Refining a nanobody against a heme NO-binding domain protein

The target was a heme NO-binding domain-containing protein from Myxococcota bacteria. The site considered here was a mostly helical surface with adjoining loops, carrying a mixture of hydrophobic, polar and charged side chains.

Target sequence: MRHVRGVLFVDYVRMLRSQKSVDWNKHLAPEDLPYLRMHIDPAEWYPMASFERMGNAILATVTRGELFPVQLWGRYSAAQLRAANPMLLAPNNPPETLSRFRVLRQTFFDFDALDVPLLHDDEVHIVVRYYMGTPAEEAAAYQTMGFFEGLLELAGARDVRAMFQDKSWEGDPRTLLVIRWTPPSPR

Starting nanobody (VHH) sequence: EVQLVESGGGLVKPGGSLRLSCAASGFTFSDKSMFWFRQAPGKEREFVSAILISGSTFYADSVKGRFTISRDNAKNSLYLQMNSLRAEDTAVYYCVTYVRERGENVQYWGQGTLVTVSS

This is the structural model for those sequences.
């Protein structure tokens, strides 16, 4: 069974809790509902299937199919992850920060959710492997884009430009995220 | 065509307040989440606040508790109430929306309005 770390899971649960007018019985499985009322420990493991259903519920109710708000939420999640993992950030060093993330990523998922086939001084390629079906798949990809945009900016990257080169939700065999940036100015 | 026109910027002393407005046209305003971004001299553009079509609001940590985003769908207008202004709030403020075109997410930005917080 696939799992996700509570540091990521708690963000989705908090978003759901903030929507007090929504009947979550209509959007979640019965096994998901207790998470809305219980403490979510950032250090524990939670079911990836619950995480994916919560992502679908957020897309359907909070963003109503809009992807840019999900991308911005990804940027916020990078800041939260950095706060919870202070050693993740190599100040003014985007490639080292991404290298540290490559080491730490298995502490977030117990399966191969993301691959980084290329990492250069000013460019990274990321393959996204959590294929949750439409619409969640596209939303998850945009959240991932936002996360890395945010992480790179925290690490000092300038003029961050992200694009999907391959889009599995449009029939491509994979989702490939390409991000280019201008390295930090010397101090 | 999509047009976003900001107004309400100006010079204000620290601790002061301003209210920014953005007049929107060329799209169905109530169907789009709306955003404020800002760019300080020599810095990258940064997120300030969002109001989603659900009514949910979000704020950058640096402005939480001081800024309030709102919208009036009948007037096609977006607002940012900025209170307790600080020197670090000095920036050009942009009204932003996002439109899906030909499979791409296309950003639309206004011209911006300058806010200067200075003694």
């Amino acid at each position: 069974m696939r799992h996700v770390r509570g540091v990521l899971f708690v963000d989705y649960v908090r978003m759901l809790r903030s929507q007090k007018s929504v009947d979550w019985n209509k959007h979640l499985a019965p096994e998901d509902l207790p998470y809305l009322r219980m403490h979510i420990d950032p250090a524990e493991w939670y079911p990836m299937a619950s995480f994916e259903r919560m992502g679908n519920a957020i897309l359907a109710t909070v963003t109503r199919g809009e992807l840019f708000p999900v991308q911005l939420w990804g940027r916020y999640s990078a800041a939260q992850l950095r706060a919870a993992n202070p050693m993740l950030l190599a100040p003014n060093n985007p490639p080292e920060t991404l290298s540290r993330f490559r080491v730490l990523r298995q502490t977030f998922f117990d399966f191969d959710a993301l691959d980084v086939p290329l990492l250069h001084d000013d460019e990274v390629h990321i393959v996204v492997r959590y294929y949750m079906g439409t619409p969640a798949e596209e939303a998850a990809a945009y959240q991932t884009m936002g996360f890395f945009e945010g992480l790179l900016e925290l690490a000092g990257a300038r003029d961050v430009r992200a694009m999907f080169q391959d889009k599995s939700w449009e029939g491509d065999p994979r989702t490939l995220l390409v991000i280019r940036w201008t390295p930090p100015s010397p101090r | 065509e999509v047009q976003l026109v900001e107004s309400g910027g100006g010079l204000v002393k620290p601790g002061g307040s301003l209210r920014l407005s953005c007049a929107a046209s060329g799209f169905t305003f109530s169907d789009k989440s709306m955003f404020w971004f800002r760019q300080a001299p020599g810095k990258e553009r940064e997120f300030v606040s969002a109001i989603l079509i659900s009514g949910s609001t979000f704020y950058a940590d640096s402005v939480k508790g001081r800024f309030t985003i709102s919208r009036d769908n009948a007037k096609n207008s977006l607002y940012l109430q900025m209170n307790s202004l600080r020197a670090e709030d000095t920036a050009v403020y942009y009204c932003v929306t996002y439109v899906r075109e030909r499979g791409e997410n296309v950003q639309y930005w206004g011209q911006g309005t300058l806010v200067t917080v200075s003694s």

Nothing was measured in a laboratory: all structures were computed, and each effect was judged from the predicted interface. Residues were numbered sequentially along each chain, without an antibody numbering scheme. Each candidate was built on, and compared with, the best design so far, called the baseline. The first baseline was the starting nanobody, which had no reliable placement on the target.

The first candidate carried S56->R in CDR2, and following this change the binder was predicted to bind less tightly. A small hydroxyl side chain became a long, positively charged one, but neither version could be placed with confidence, so no contact explained the loss. S56 stayed.

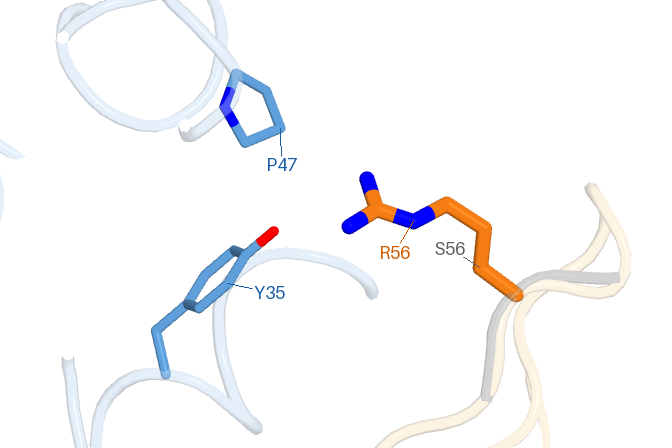
S56->R near target Y35 and P47, with the old binder laid onto the new pose, the old side chain in gray, the new one in orange and target residues in blue. Here and below, any dashes link polar atoms that lie close in one sampled model; a bond that most other predictions lack is treated as absent in the text.

Against the target, Y98->L/G103->S/E104->N made for a worse binder in the prediction. CDR3 gave up an aromatic ring, a flexible glycine and a negative charge at once. The pose remained uncertain, no single change could be blamed, and the set was dropped.

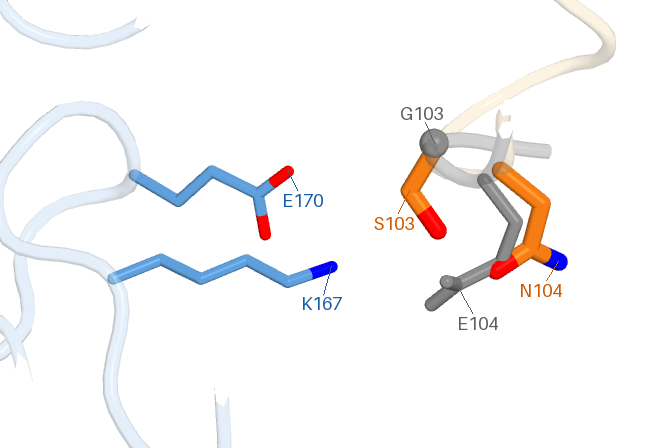
G103->S and E104->N, with target K167 and E170.

It seemed that K32->R/S33->I/I53->L, spanning CDR1 and CDR2, left predicted affinity lower. The changes at 32 and 53 were conservative, while that at 33 replaced a small polar group with a branched hydrocarbon. There was still no trustworthy interface to interpret, and the baseline stood.

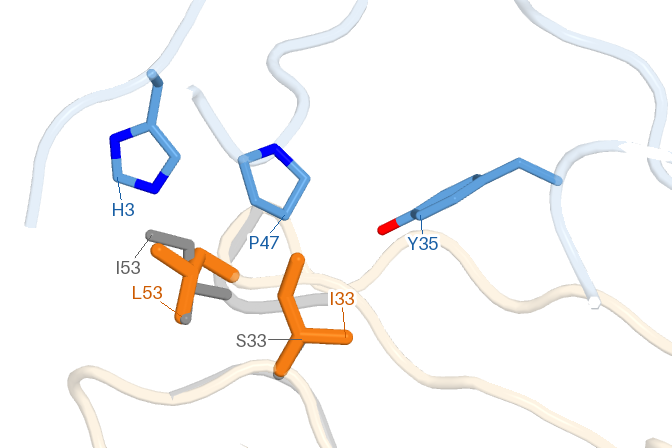
I53->L and S33->I near target H3, Y35 and P47, with the old binder laid onto the new pose.

With F35->L/L52->A/Y98->I introduced, computed affinity fell. This candidate shrank a large side chain in each CDR, which may have left less surface for packing, although without a settled pose that was only a guess. It was discarded.

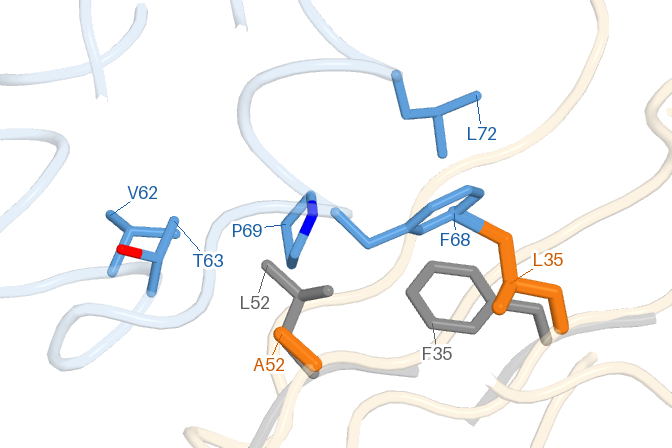
F35->L and L52->A, with target V62, T63, F68, P69 and L72.

The prediction for N105->D, in CDR3, was affinity-enhancing. Exchanging an amide for a carboxylate of nearly the same shape gave the nanobody a confident placement for the first time. Yet D105 only grazed target L67 and F68, so its own contacts did not explain the gain. The charge may have favored a useful loop conformation. This candidate became the baseline.

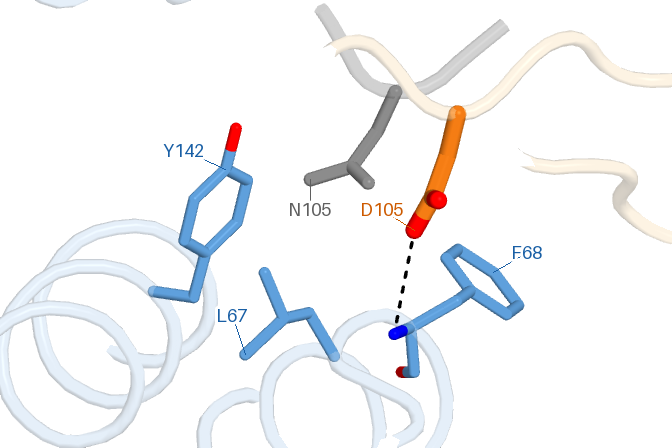
N105->D, with target L67, F68 and Y142.

For the F35->M/R100->V candidate, predicted affinity fell far below the baseline. Binder F35, in CDR1, had rested against target F68 and L72, and R100, in CDR3, had formed a salt bridge with target E138. Methionine lacks the flat ring and valine cannot pair with an acid, so either loss could have been why the pose became unreliable. Neither change was kept.

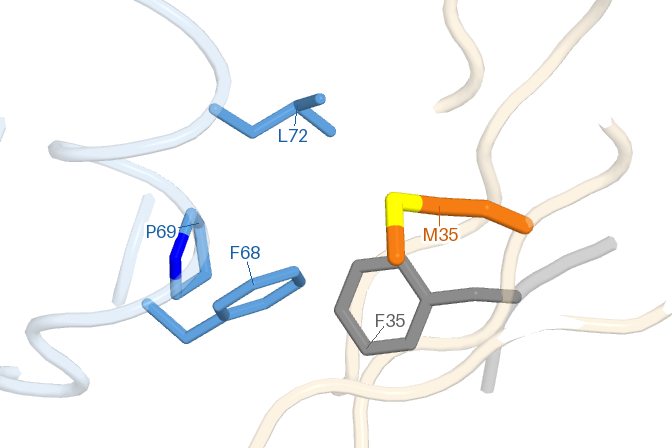
F35->M, with target F68, P69 and L72.

Following Q107->L in CDR3, the binder was predicted to bind far more tightly. The glutamine had made no lasting contact, whereas the leucine packed against target F68, a ring already touched by binder F35. A hydrocarbon side chain probably covered that ring better than a polar amide could. Elsewhere, binder D61 gained a hydrogen bond and packing with target Y76. L107 was carried forward.

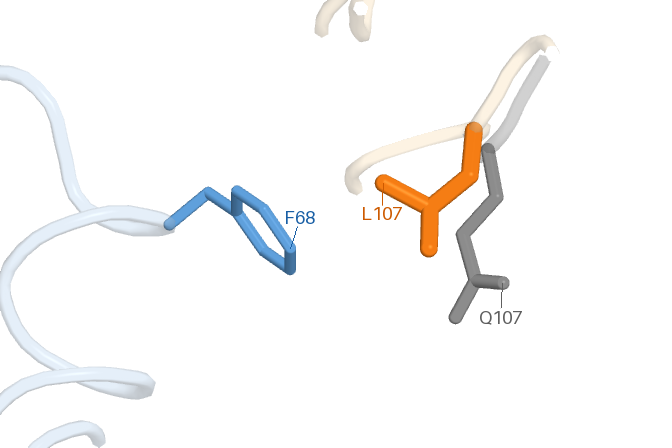
Q107->L, with target F68.

S33->K/S56->Q made for a much worse predicted binder. Both serines had formed hydrogen bonds, S33 with target E66 and S56 with target Q19, and with longer side chains in their place the nanobody had no dependable pose. Lysine beside a glutamate might look attractive, but a gap suited to serine may have had no room for it. The pair was rejected.

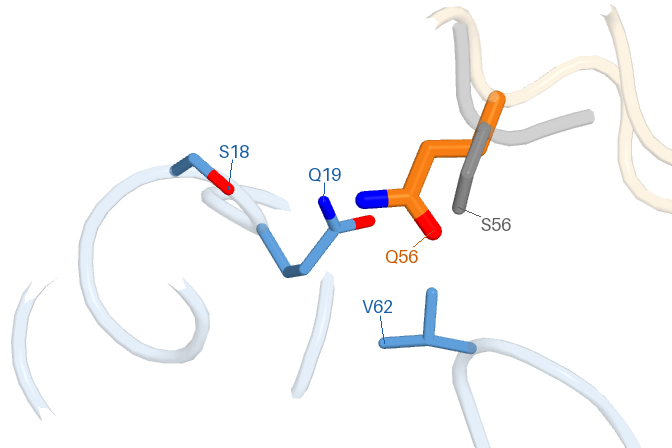
S56->Q near target S18, Q19 and V62, with the candidate laid onto the earlier design's pose.

It appeared that S33->R/Y98->R left modelled affinity far lower. Binder S33 and Y98 had both hydrogen-bonded to target E66, and Y98 had also lain against target F68. The arginines offered a complementary charge, yet the placement became uncertain, suggesting that fit mattered more here than charge alone. The baseline was retained.

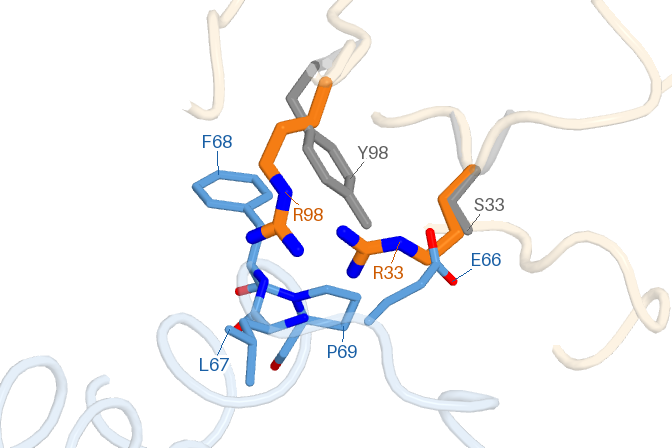
Y98->R and S33->R near target E66, L67, F68 and P69, with the candidate laid onto the earlier design's pose.

With S56->A/T57->I/V106->I introduced, predicted affinity rose. Position 56 gave up its hydrogen bond to target Q19, and the alanine merely brushed Q19 and V62. Binder positions 57, in CDR2, and 106, in CDR3, had no consistent target contact before or after. The contacts therefore did not account for the gain, though they suggested that the bond to Q19 was dispensable. All three changes entered the baseline.

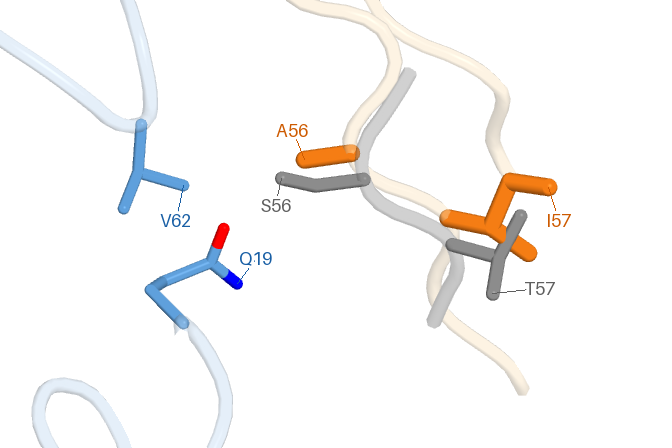
S56->A and T57->I, with target Q19 and V62.

The computed verdict on Y98->I/R100->Y was strongly affinity-reducing. Binder Y98 had engaged target E66 and F68, while R100 had packed against target L67, paired with E138 and hydrogen-bonded to Y142. Isoleucine has no hydroxyl for E66 and tyrosine no positive charge for E138, which plausibly explained why no reliable pose remained. Both changes were dropped.

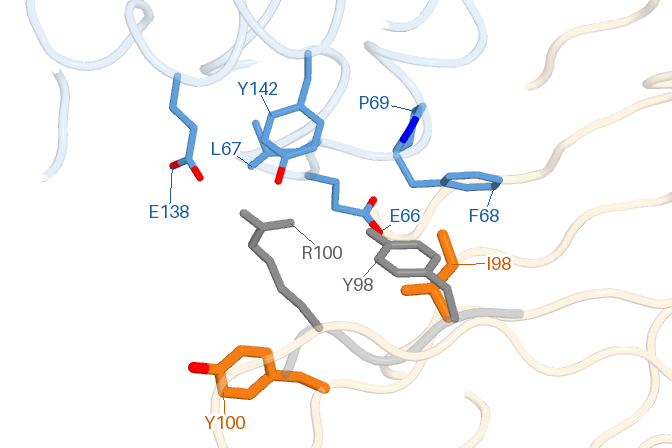
Y98->I and R100->Y near target E66, L67, F68, E138 and Y142, with the candidate laid onto the earlier design's pose.

For the K32->R/E101->R candidate, predicted affinity rose relative to the baseline. Neither position, in CDR1 and CDR3 respectively, touched the target steadily before or after, and binder D61 lost its packing against target Y76, so the contacts left the gain unexplained. Reversing the charge at 101 may have acted through longer-range electrostatics or loop shape. Both changes were kept, including K32->R, which had earlier been part of a losing set.

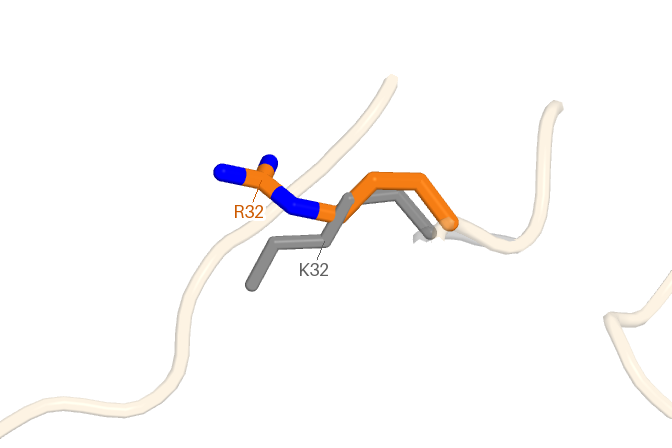
K32->R, with no target residue near enough to be drawn.

Following S54->E/Y98->R, the binder was expected to bind far less tightly. Binder S54, in CDR2, had hydrogen-bonded to the backbone of target V62 and nestled against V62 and R64, a space perhaps too tight for glutamate. Arginine again removed the tyrosine that had served target E66 and F68. Either change could have cost the candidate its well-defined placement, and neither was adopted.

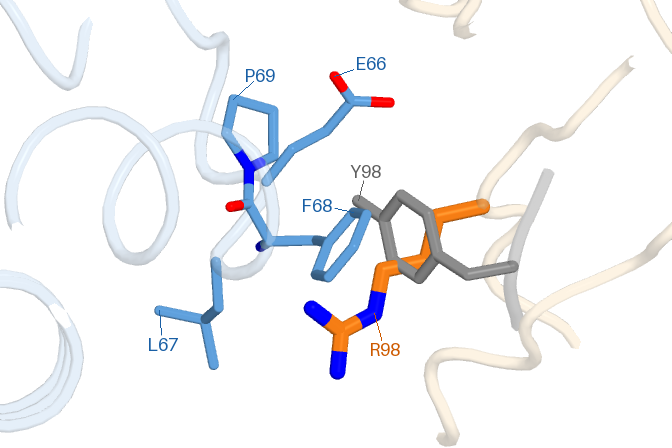
Y98->R, with target E66, L67, F68 and P69.

Against the target, S54->T/G103->H made for a far worse binder as modelled. Threonine preserved the serine's contacts with target V62 and R64. In CDR3, however, the backbone of G103 had hydrogen-bonded to target Y142, whereas histidine only skimmed target Y142 and K167, and binder R100 lost its packing against target L67. This hinted that the loop needed glycine's flexibility, although the changes were not tested apart. The baseline stood.

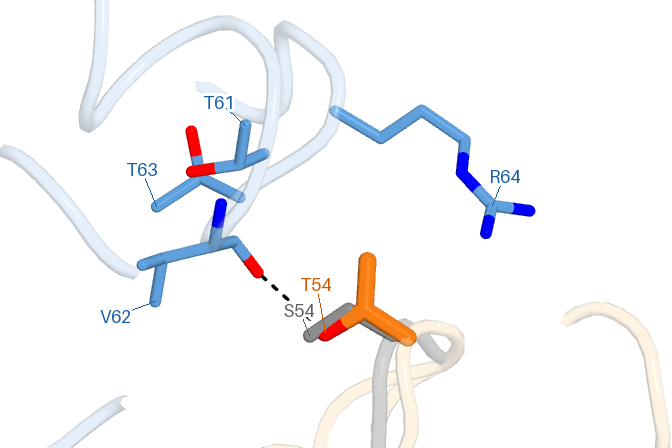
S54->T, with target T61, V62, T63 and R64.

It seemed that D31->E left predicted affinity about where it was. This CDR1 position made no persistent target contact with either side chain, so lengthening the acid by one carbon presumably had little to act on. D31 was retained.

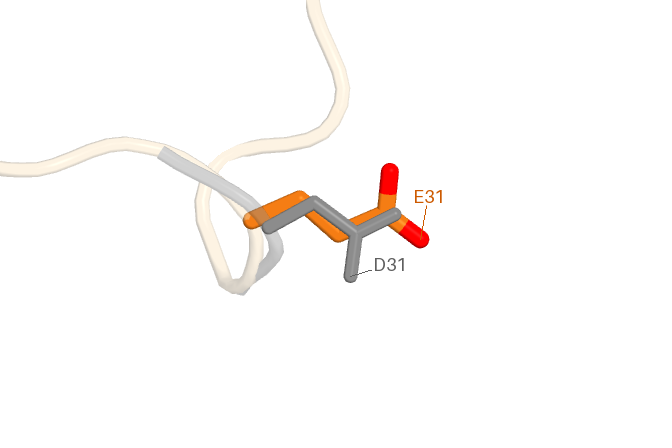
D31->E, with no target residue near enough to be drawn.

With Y98->E/L107->F introduced, computed affinity fell sharply. Both new side chains still packed against target F68, but position 98 lost its hydrogen bond to target E66, an acid that glutamate would tend to repel. Binder R100 also lost its bond to target Y142. A new backbone hydrogen bond from binder S33 to target E66, and new packing of binder F35 against target P69, evidently did not compensate. The candidate was set aside.

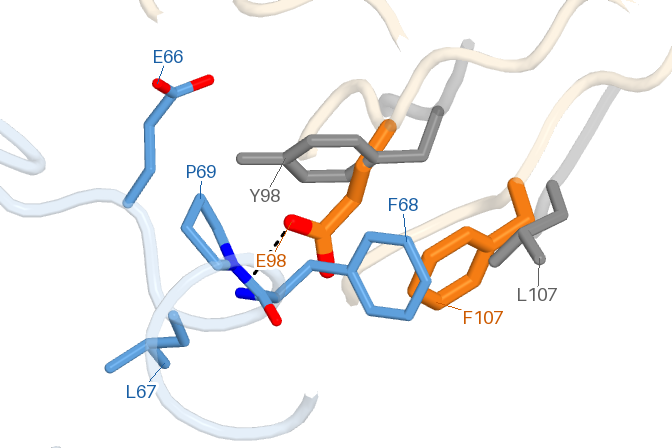
Y98->E and L107->F, with target E66, L67, F68 and P69.

The prediction for A56->T/Y98->F/D105->S was strongly affinity-reducing. Binder A56 had lightly touched target Q19 and V62, and D105 had done the same at target F68 and Q71. Phenylalanine kept the ring at 98 but lacked the hydroxyl for target E66, while serine removed the aspartate that had first brought a settled pose. Either might explain why the placement became doubtful again, and a role for threonine could not be excluded. None was carried forward.

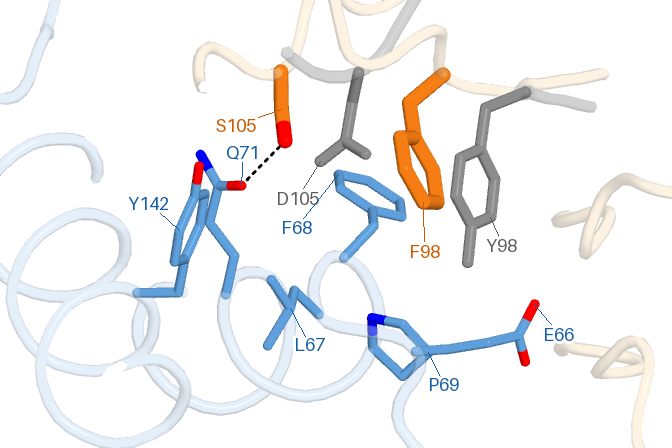
Y98->F and D105->S, with target E66, L67, F68, P69, Q71 and Y142.

For the I53->T candidate, predicted affinity stayed roughly level with the baseline. In CDR2, isoleucine had packed against target E66, and threonine hydrogen-bonded to it instead. The new polar bond apparently did no more than repay the lost packing, so I53 stayed.

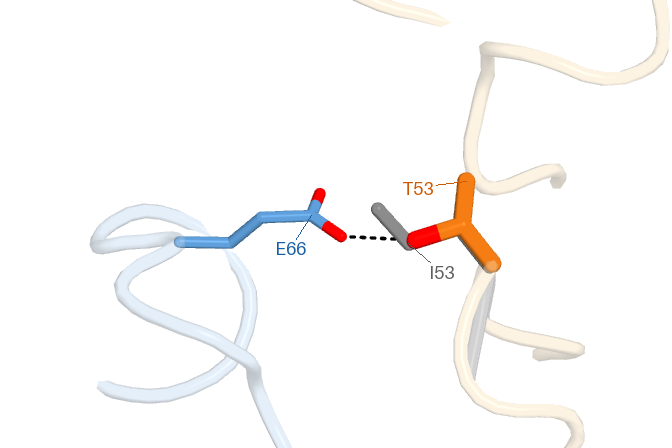
I53->T, with target E66.

The best design overall was the baseline reached with K32->R/E101->R. It differed from the start by K32->R/S56->A/T57->I/E101->R/N105->D/V106->I/Q107->L, had a confidently modelled interface, and was predicted to bind far better than the starting nanobody.

Final sequence: EVQLVESGGGLVKPGGSLRLSCAASGFTFSDRSMFWFRQAPGKEREFVSAILISGAIFYADSVKGRFTISRDNAKNSLYLQMNSLRAEDTAVYYCVTYVRRRGEDILYWGQGTLVTVSS

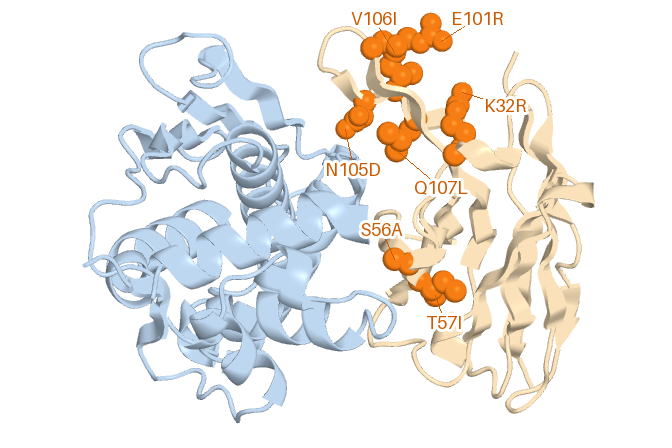
The whole final complex, with the target in pale blue, the binder in pale orange and the side chains that differ from the start as orange spheres.

Taken together, the predictions favored a binder that covered the target's hydrophobic patch around F68 and L72. Binder F35, Y98 and L107 met F68, while F35 and the framework residues F37 and F47 met L72. Leucine in place of glutamine at 107 was the only lone change to bring a large gain. CDR2 extended the hydrophobic contact, with L52 against target V62, T63 and P69, and F58 against target M15 and V62.

Around that patch, the predictions favored closely fitted polar groups: serine at 33 and tyrosine at 98 for target E66, serine at 54 for the backbone of target V62, arginine at 100 for target E138 and Y142, and glycine at 103 for a backbone bond to Y142. Aspartate at 105 helped despite scant contact. Position 53 accepted isoleucine or threonine, and position 31 either acid. Position 56 fared well as alanine, whereas every candidate with something larger than serine there lost ground.

The predictions argued against replacing Y98 or R100, removing the ring at 35, or enlarging positions 33, 54 and 103, even when a new charge looked complementary to the target. Those changes were only tried in combinations, so their individual costs remained uncertain. The favored binder kept these residues intact and added aliphatic packing against target F68.